# Shaping a minibinder around a tryptophan in a YdhG-like protein

A tryptophan on a loop was the landmark of this binding site, on a YdhG-like domain-containing protein from Micrococcales. Nearby, a phenylalanine and a methionine offered more nonpolar surface, bordered by a lysine-rich loop.

Target sequence: MENRNPDVDLWLENYDNPQRELVAKIRAFILDCDPAVKEAIKWQAPTFMYKGNIASFFPKAKKNVTLMFHQGASIQDEDGLLEGDGEVSRVARFVDGADFEAKKSALRTVILAWIHERS

Starting minibinder, 63 residues: SRAREIQEYLLERAPGLSPEEREELRFRVETMRRFPREDYGSEEAFIRYYQEAIASQLAASAQ

Co-folded model of the target and the binder:
Amino acid sequence: MENRNPDVDLWLENYDNPQRELVAKIRAFILDCDPAVKEAIKWQAPTFMYKGNIASFFPKAKKNVTLMFHQGASIQDEDGLLEGDGEVSRVARFVDGADFEAKKSALRTVILAWIHERS
Amino acid sequence: SRAREIQEYLLERAPGLSPEEREELRFRVETMRRFPREDYGSEEAFIRYYQEAIASQLAASAQ
């Protein structure tokens, strides 16, 4: 993966949380959506960017993996993946691996919609 | 709201953050309404986590 950042690899190695494997799986999936997606550790959390911040994990979550979408309200979300009623932000939640598999197509759509709007 | 109070508390103690960084902090604190309390333990633990995250951001910006 050419868009992989070693800082995130190191962060994951030190991430003592039951959700670590699912976080790693979702991270790899997001990076694979488009090679132009970049990642970094921001605010002590893995963050994905394409001409701005797309989403960041909330690392304290233990019962589900949570992605916080910085400007999620502006993203075309045909499948209803994104949750929340704020003016700008949204979240996506994945309770386990099976839930992620059920939602991964919707996640790809959201990531690509962000990219498309900025291309 | 409690998220707004926490935002103000943290921002008052971090005048070195850029406007973009201030908005990022507001974003992260605002989303606490979407997390069960057991995810972050206590409000004190939540605040401490972001105090550390702020320190990390300020150190990166000073480079």

In the starting model, binder residues L17, E21, E24, L25, R28, A53, I54 and Q57 gathered around that tryptophan, W43. The binder's second helix also ran past the target's M68 and F58, while its third reached the target's Q44 and K60.

All structures were computed, and each verdict on binding is a prediction from a modeled interface, not a measurement. Each mutant was built on the best design so far, the baseline, and compared with it. Mutated positions always belong to the binder.

## 1. M32E and R34E

On the second helix, M32 had no consistent partner, while R34 formed a salt bridge with the target's D85. The mutant scored above the starting design and became the baseline.

E32 lay against the target's F58, and E34 gave up the bridge, only grazing the target's R93. Extra negative charge may have suited a site rich in basic residues, though neither mutation was tested alone.

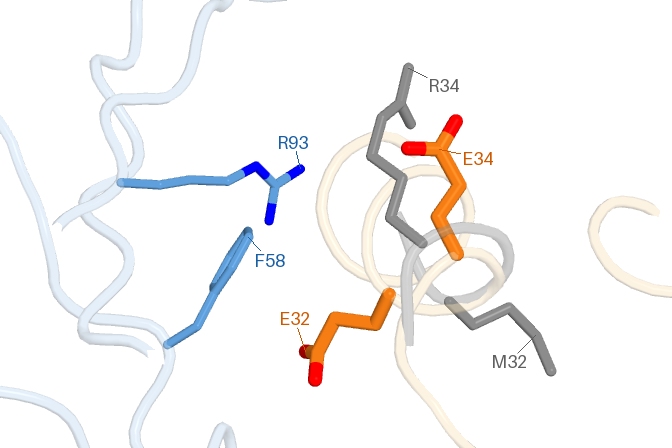
R34E and M32E near target F58 and R93, with the old binder laid onto the new pose; old side chains are gray, new ones orange and target residues blue. Only one of the repeated predictions is pictured each time, with dashes for its possible hydrogen bonds; the text follows the consensus of the predictions, so the two can differ.

## 2. R28Q, E32D and A53G

R28 hydrogen-bonded to the target's S56 and F57 backbone and touched its F58 and M68. E32 also met F58, and A53, on the third helix, sat against the target's W43 and Q44. This combination ranked far lower.

The binder could not be placed reliably. Aspartate and glycine both favor helices less than the residues they replaced, so a weakened scaffold is one possible cause.

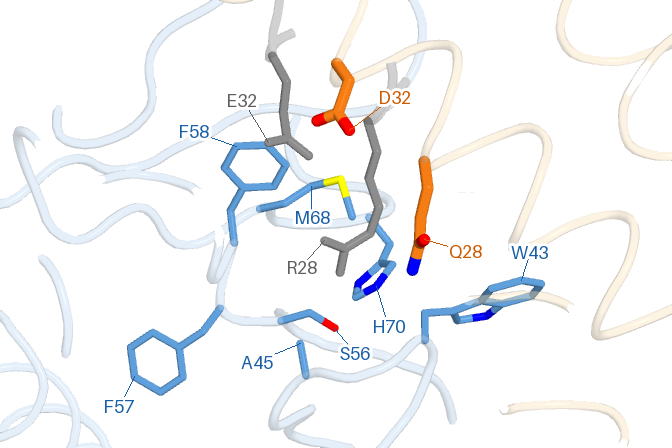
R28Q and E32D, with target residues including W43, S56, F58 and M68.

## 3. F27Y, A53H and I54L

F27, on the second helix, rested on the target's M68, S89, R90 and V91, while A53 and I54 flanked its W43. The mutations were predicted to impair binding severely.

No trustworthy pose emerged. A hydroxyl at 27 or a bulky ring at 53 might have crowded the interface, but their effects could not be separated from that of I54L.

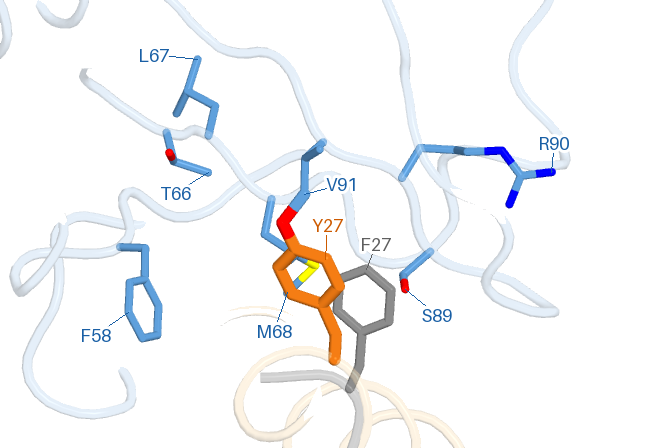
F27Y among target residues including M68, S89, R90 and V91.

## 4. E23Y

E23, early in the second helix, only brushed the target's V88. Tyrosine was predicted to be harmless but no improvement, and was not kept.

Its ring leaned on V88, and it hydrogen-bonded to the target backbone at V88 and S89. These bonds may simply have replaced equally good ones to water.

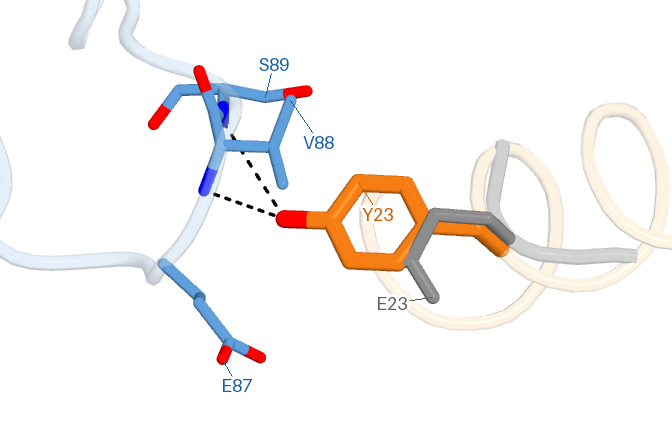
E23Y beside target E87, V88 and S89.

## 5. R28M, E32Y and Y40F

R28 bonded to the target's S56 and F57, E32 touched its F58, and Y40, at the end of the second helix, met its K60. The mutant scored about level with the baseline, which stayed.

M28 settled against the target's W43, Y32 found no lasting partner, and F40 reached both F58 and K60. Nonpolar contact may have compensated for the arginine's lost hydrogen bonds.

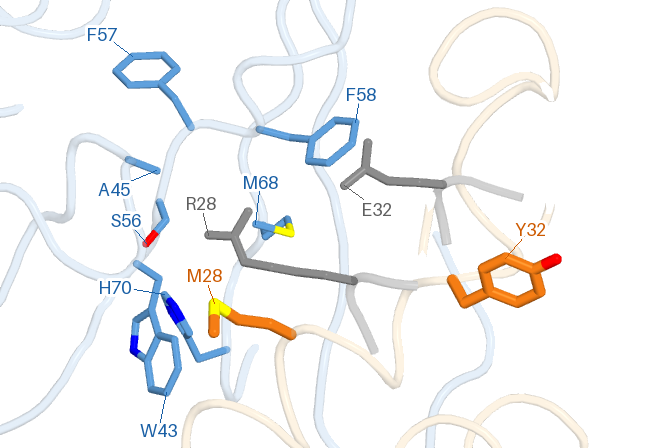
R28M and E32Y, with target residues including W43, S56 and F58.

## 6. F27Y and E38Q

F27 covered the target patch around M68 and V91, and E38 formed a salt bridge with the target's K63. The pair scored far below the baseline.

The binder shifted: Y27 now hydrogen-bonded to the target's Q44, and Q38 held on to nothing. The hydroxyl may have fitted the original patch poorly, though the lost bridge could also have mattered.

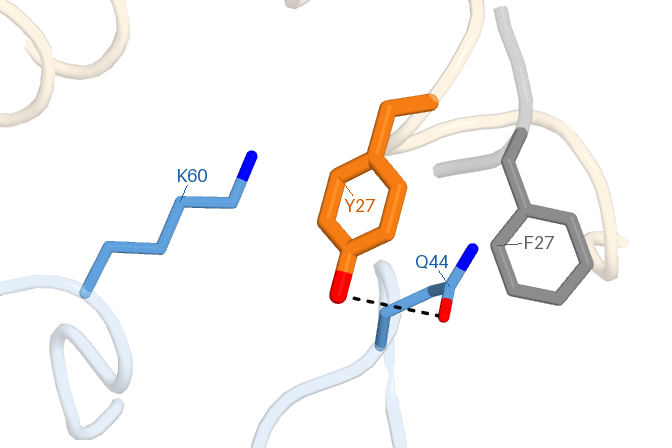
F27Y near target Q44 and K60, with the old binder laid onto the new pose.

## 7. P36I

P36 sat late in the second helix, with no stable target contact. Isoleucine was predicted to improve binding greatly and joined the baseline.

I36 made no stable contact either, so contacts do not explain the gain. Proline lacks the backbone NH that helices use for hydrogen bonding, and replacing it may have steadied this stretch.

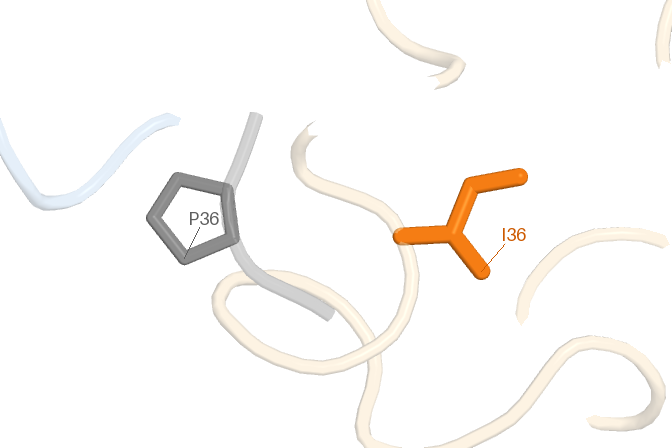
P36I, with the old binder laid onto the new pose and no target residue close enough to draw.

## 8. Y40H

Y40 lay along the target's K60. With histidine there, the design ranked far lower.

H40 still touched K60, but the binder's F27 lost the target's R90 and V91. A smaller, more polar ring may have supported this end of the helix less well than tyrosine or phenylalanine.

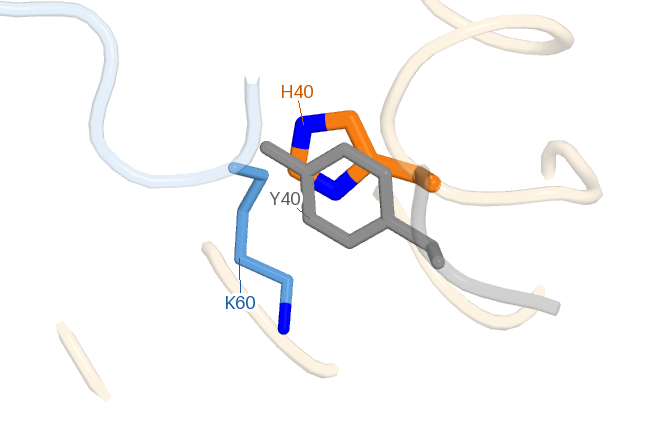
Y40H next to target K60.

## 9. Y50I

Y50, on the third helix, made only glancing contact with the target's F58. The swap was predicted to be very harmful.

I50 lost that contact, and the binder's F27 again left the target's R90 and V91. So faint a contact hardly explains the drop; the tyrosine may have helped position the binder's own helices.

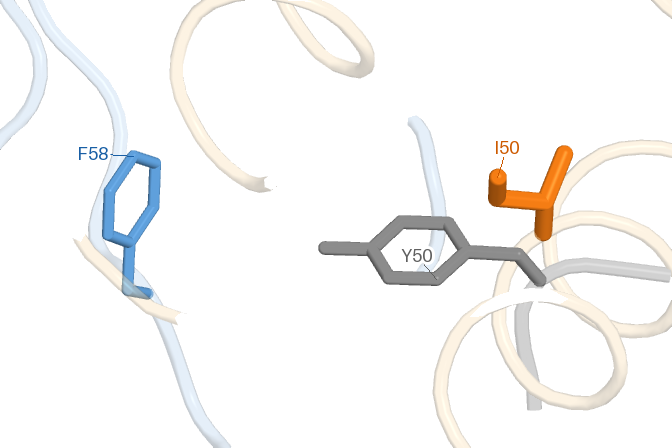
Y50I near target F58.

## 10. R28I and A60L

R28 bonded to the target's S56 and F57 and touched its F58 and M68, while A60, near the binder's C terminus, had no regular partner. The mutant ranked about even and was set aside.

I28 nestled against the target's W43 and M68, and L60 skimmed its I41. As with methionine, a hydrophobic side chain at 28 seemed a fair trade for arginine.

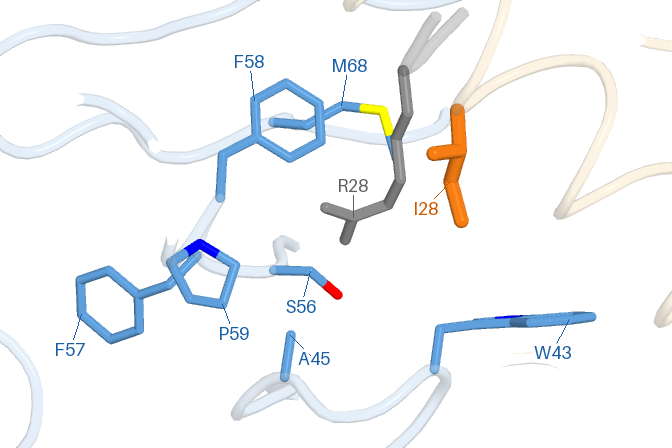
R28I amid target residues including W43, S56, F58 and M68.

## 11. F27K, E38F and Y40L

F27 spanned the target's F58, M68, S89, R90 and V91, while E38 and Y40 met its K63 and K60, respectively. Together the changes scored far below the baseline.

K27 only grazed the target's H70, Q71 and V88, F38 lost K63, and L40 kept K60. A charged lysine probably suited the largely nonpolar patch poorly, although any of the three could have contributed.

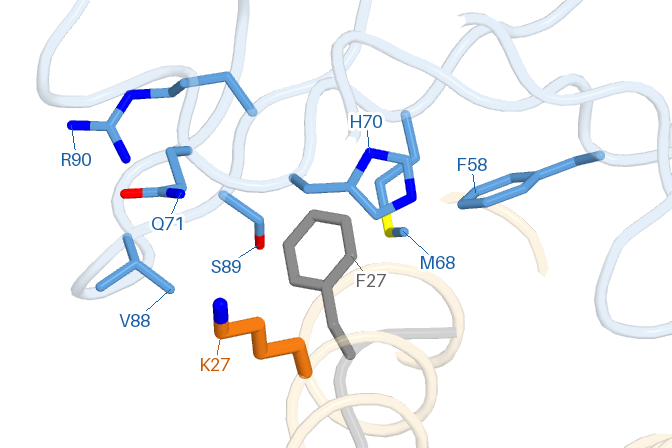
F27K, with target residues including M68, H70, Q71 and V88.

## 12. E23T, E52I and A53K

E23 touched the target's V88, E52 brushed its Q44, and A53 was tucked against its W43 and Q44. This set was predicted to impair binding sharply.

T23 and I52 lost their contacts. K53 gained a hydrogen bond to the W43 backbone, but the binder moved, perhaps because a long side chain could not fit where alanine had.

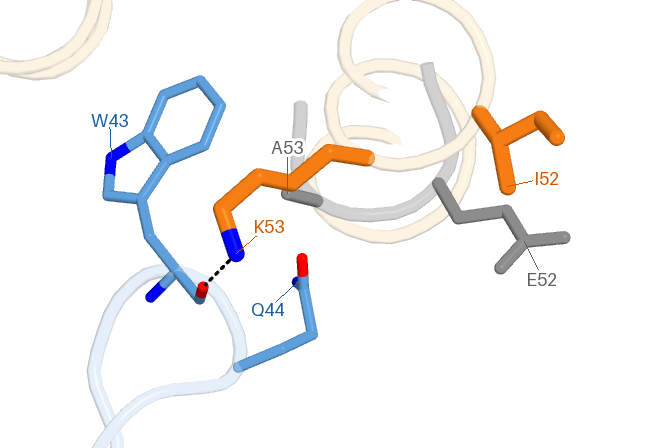
A53K and E52I beside target W43 and Q44.

## 13. E34K, E38D and Q51E

Of these three residues, only E38 had a steady partner, the target's K63. The mutant ranked lower.

K34 restored a salt bridge to the target's D85, while D38 lost K63 and E51 stayed out of contact. The new bridge apparently did not offset other costs, possibly including the shorter reach at 38.

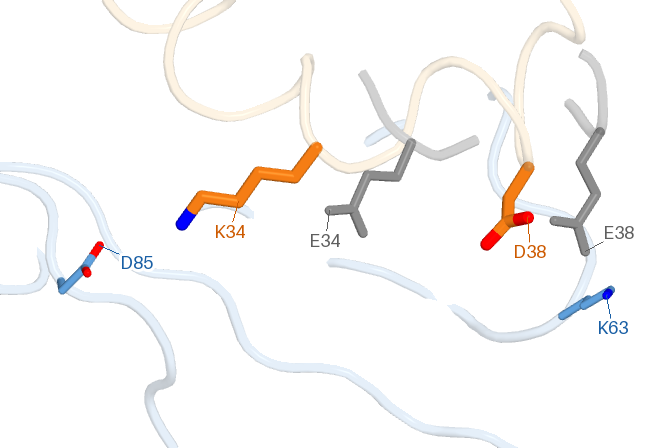
E38D and E34K with target K63 and D85.

## 14. E24Q, L25V and T31E

E24 hydrogen-bonded to the target's W43, L25 leaned on the same residue, and T31 touched the target's F58. The changes were predicted to be harmful.

Q24 and V25 stayed against W43, but the hydrogen bond disappeared. E31 gained a salt bridge to the target's R93, which may not have repaid a looser fit around the tryptophan.

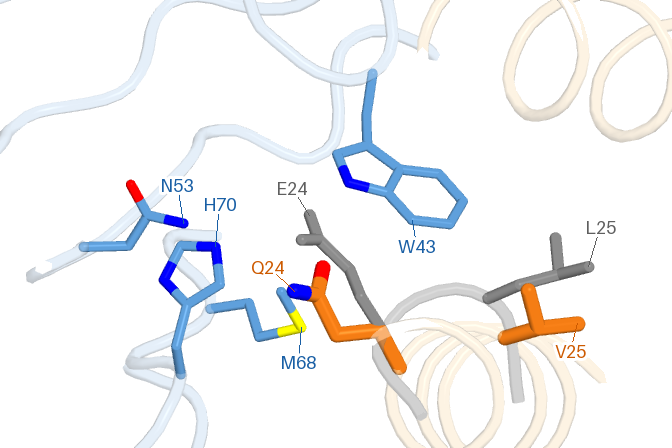
E24Q and L25V near target W43, N53, M68 and H70.

## 15. F27M, Y49E and I54M

F27 occupied the target's M68 patch. On the third helix, Y49 lay against the target's Q44 and K60, and I54 against its W43. The result scored far below the baseline.

There was no dependable pose to inspect. Losing two aromatic rings at once may have removed too much packing surface.

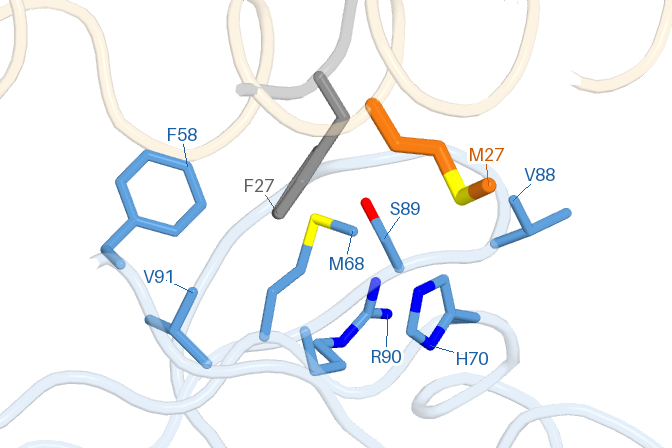
F27M among target residues including F58, M68, S89 and V91.

## 16. Y49Q

Here only Y49, with its contacts to the target's Q44 and K60, was changed. Glutamine was predicted to impair binding greatly.

The binder's placement was again uncertain. With glutamate and glutamine both faring badly, the likely requirement at 49 was the broad ring, which a flexible polar chain cannot mimic.

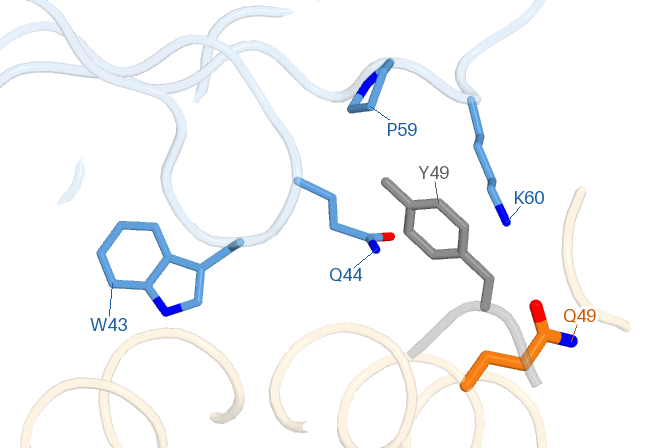
Y49Q with target W43, Q44, P59 and K60.

## 17. F27L and R28P

These neighbors both touched the target's F58 and M68, and R28 also bonded to its S56 and F57. The mutant ranked far lower.

The model offered no convincing pose. Proline in the middle of a helix was the natural suspect, since it interrupts backbone hydrogen bonding.

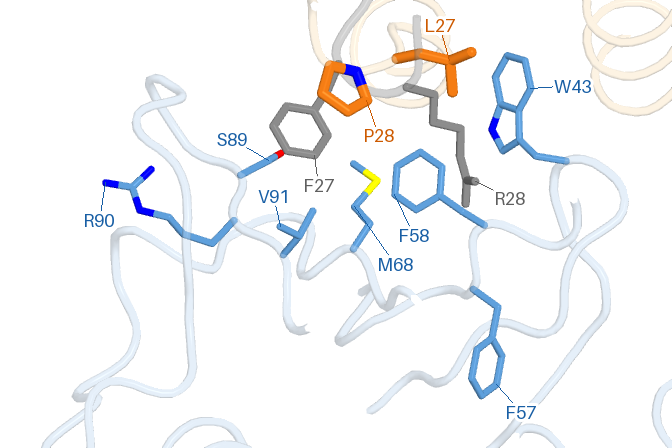
R28P and F27L laid onto the earlier design's pose, near target residues including W43, F58 and M68.

## 18. F27L, R28I and I54V

F27 and R28 shared the target's F58 and M68, while I54 sat against its W43. This trio was predicted to be helpful and became the baseline.

L27 met the target's H70, V88 and S89, I28 touched its W43 and M68, and V54 only skimmed W43. The binder's E24 gained a salt bridge to the target's K42 and a hydrogen bond to its N53. R28I had brought no gain alongside A60L, so the benefit may have depended on the combination. The result also pointed to proline as the previous mutant's problem.

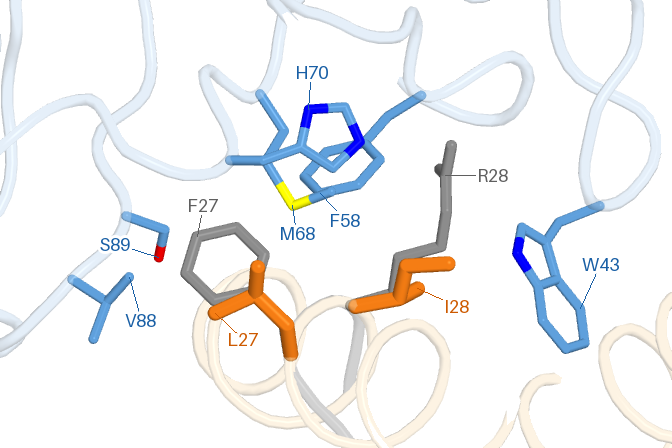
F27L and R28I near target residues including W43, M68, H70 and V88, with the old binder laid onto the new pose.

## 19. Q51E

Q51, on the third helix, had no persistent target contact. The mutant scored about the same as the baseline and was not adopted.

E51 had none either, suggesting that this position had little influence on the interface.

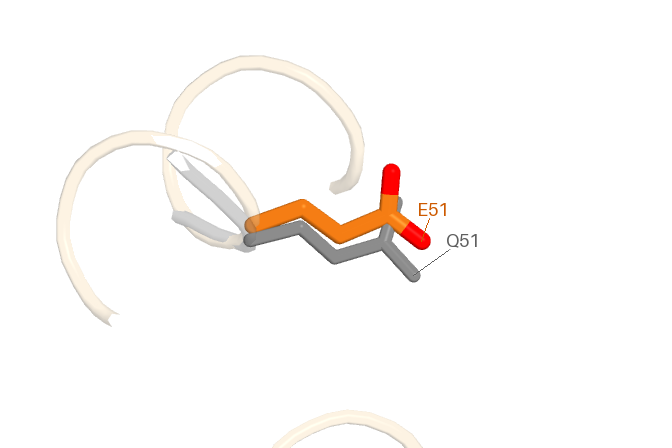
Q51E, with no target residue close enough to draw.

## The resulting design

The best design was mutant 18, carrying F27L, R28I, M32E, R34E, P36I and I54V. It ranked far higher than the start, and its interface was predicted with confidence.

Final sequence: SRAREIQEYLLERAPGLSPEEREELRLIVETEREFIREDYGSEEAFIRYYQEAVASQLAASAQ

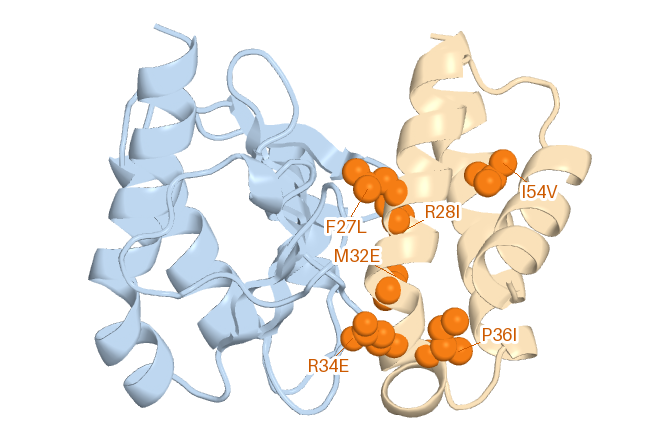
The whole final complex, with the target pale blue, the binder pale orange and side chains that differ from the start as orange spheres.

## What this target wants from a binder

The predictions favored a largely nonpolar collar around the target's W43, including binder residues L17, L25, I28 and a small A53, with hydrogen bonds from E24 and Q57. Leucine at 27 and isoleucine at 28, in company with V54, covered the surface toward the target's M68, H70 and V88. Binder residues T31, E32 and F35 met the target's F58.

Along the target's K60 to K63 loop, the favored design kept acidic residues at 38 and 39 and large aromatic rings at 40 and 49. Behind the interface, the predictions preferred tyrosine to isoleucine at 50, and isoleucine to proline at 36.

They argued most directly against Y40H, Y49Q and Y50I. Combined mutants also cast doubt on proline at 28, tyrosine or lysine at 27, and glycine or bulky residues at 53. A new hydrogen bond or salt bridge did not guarantee better predicted binding, and the largest gain came from a residue with no steady hold on the target.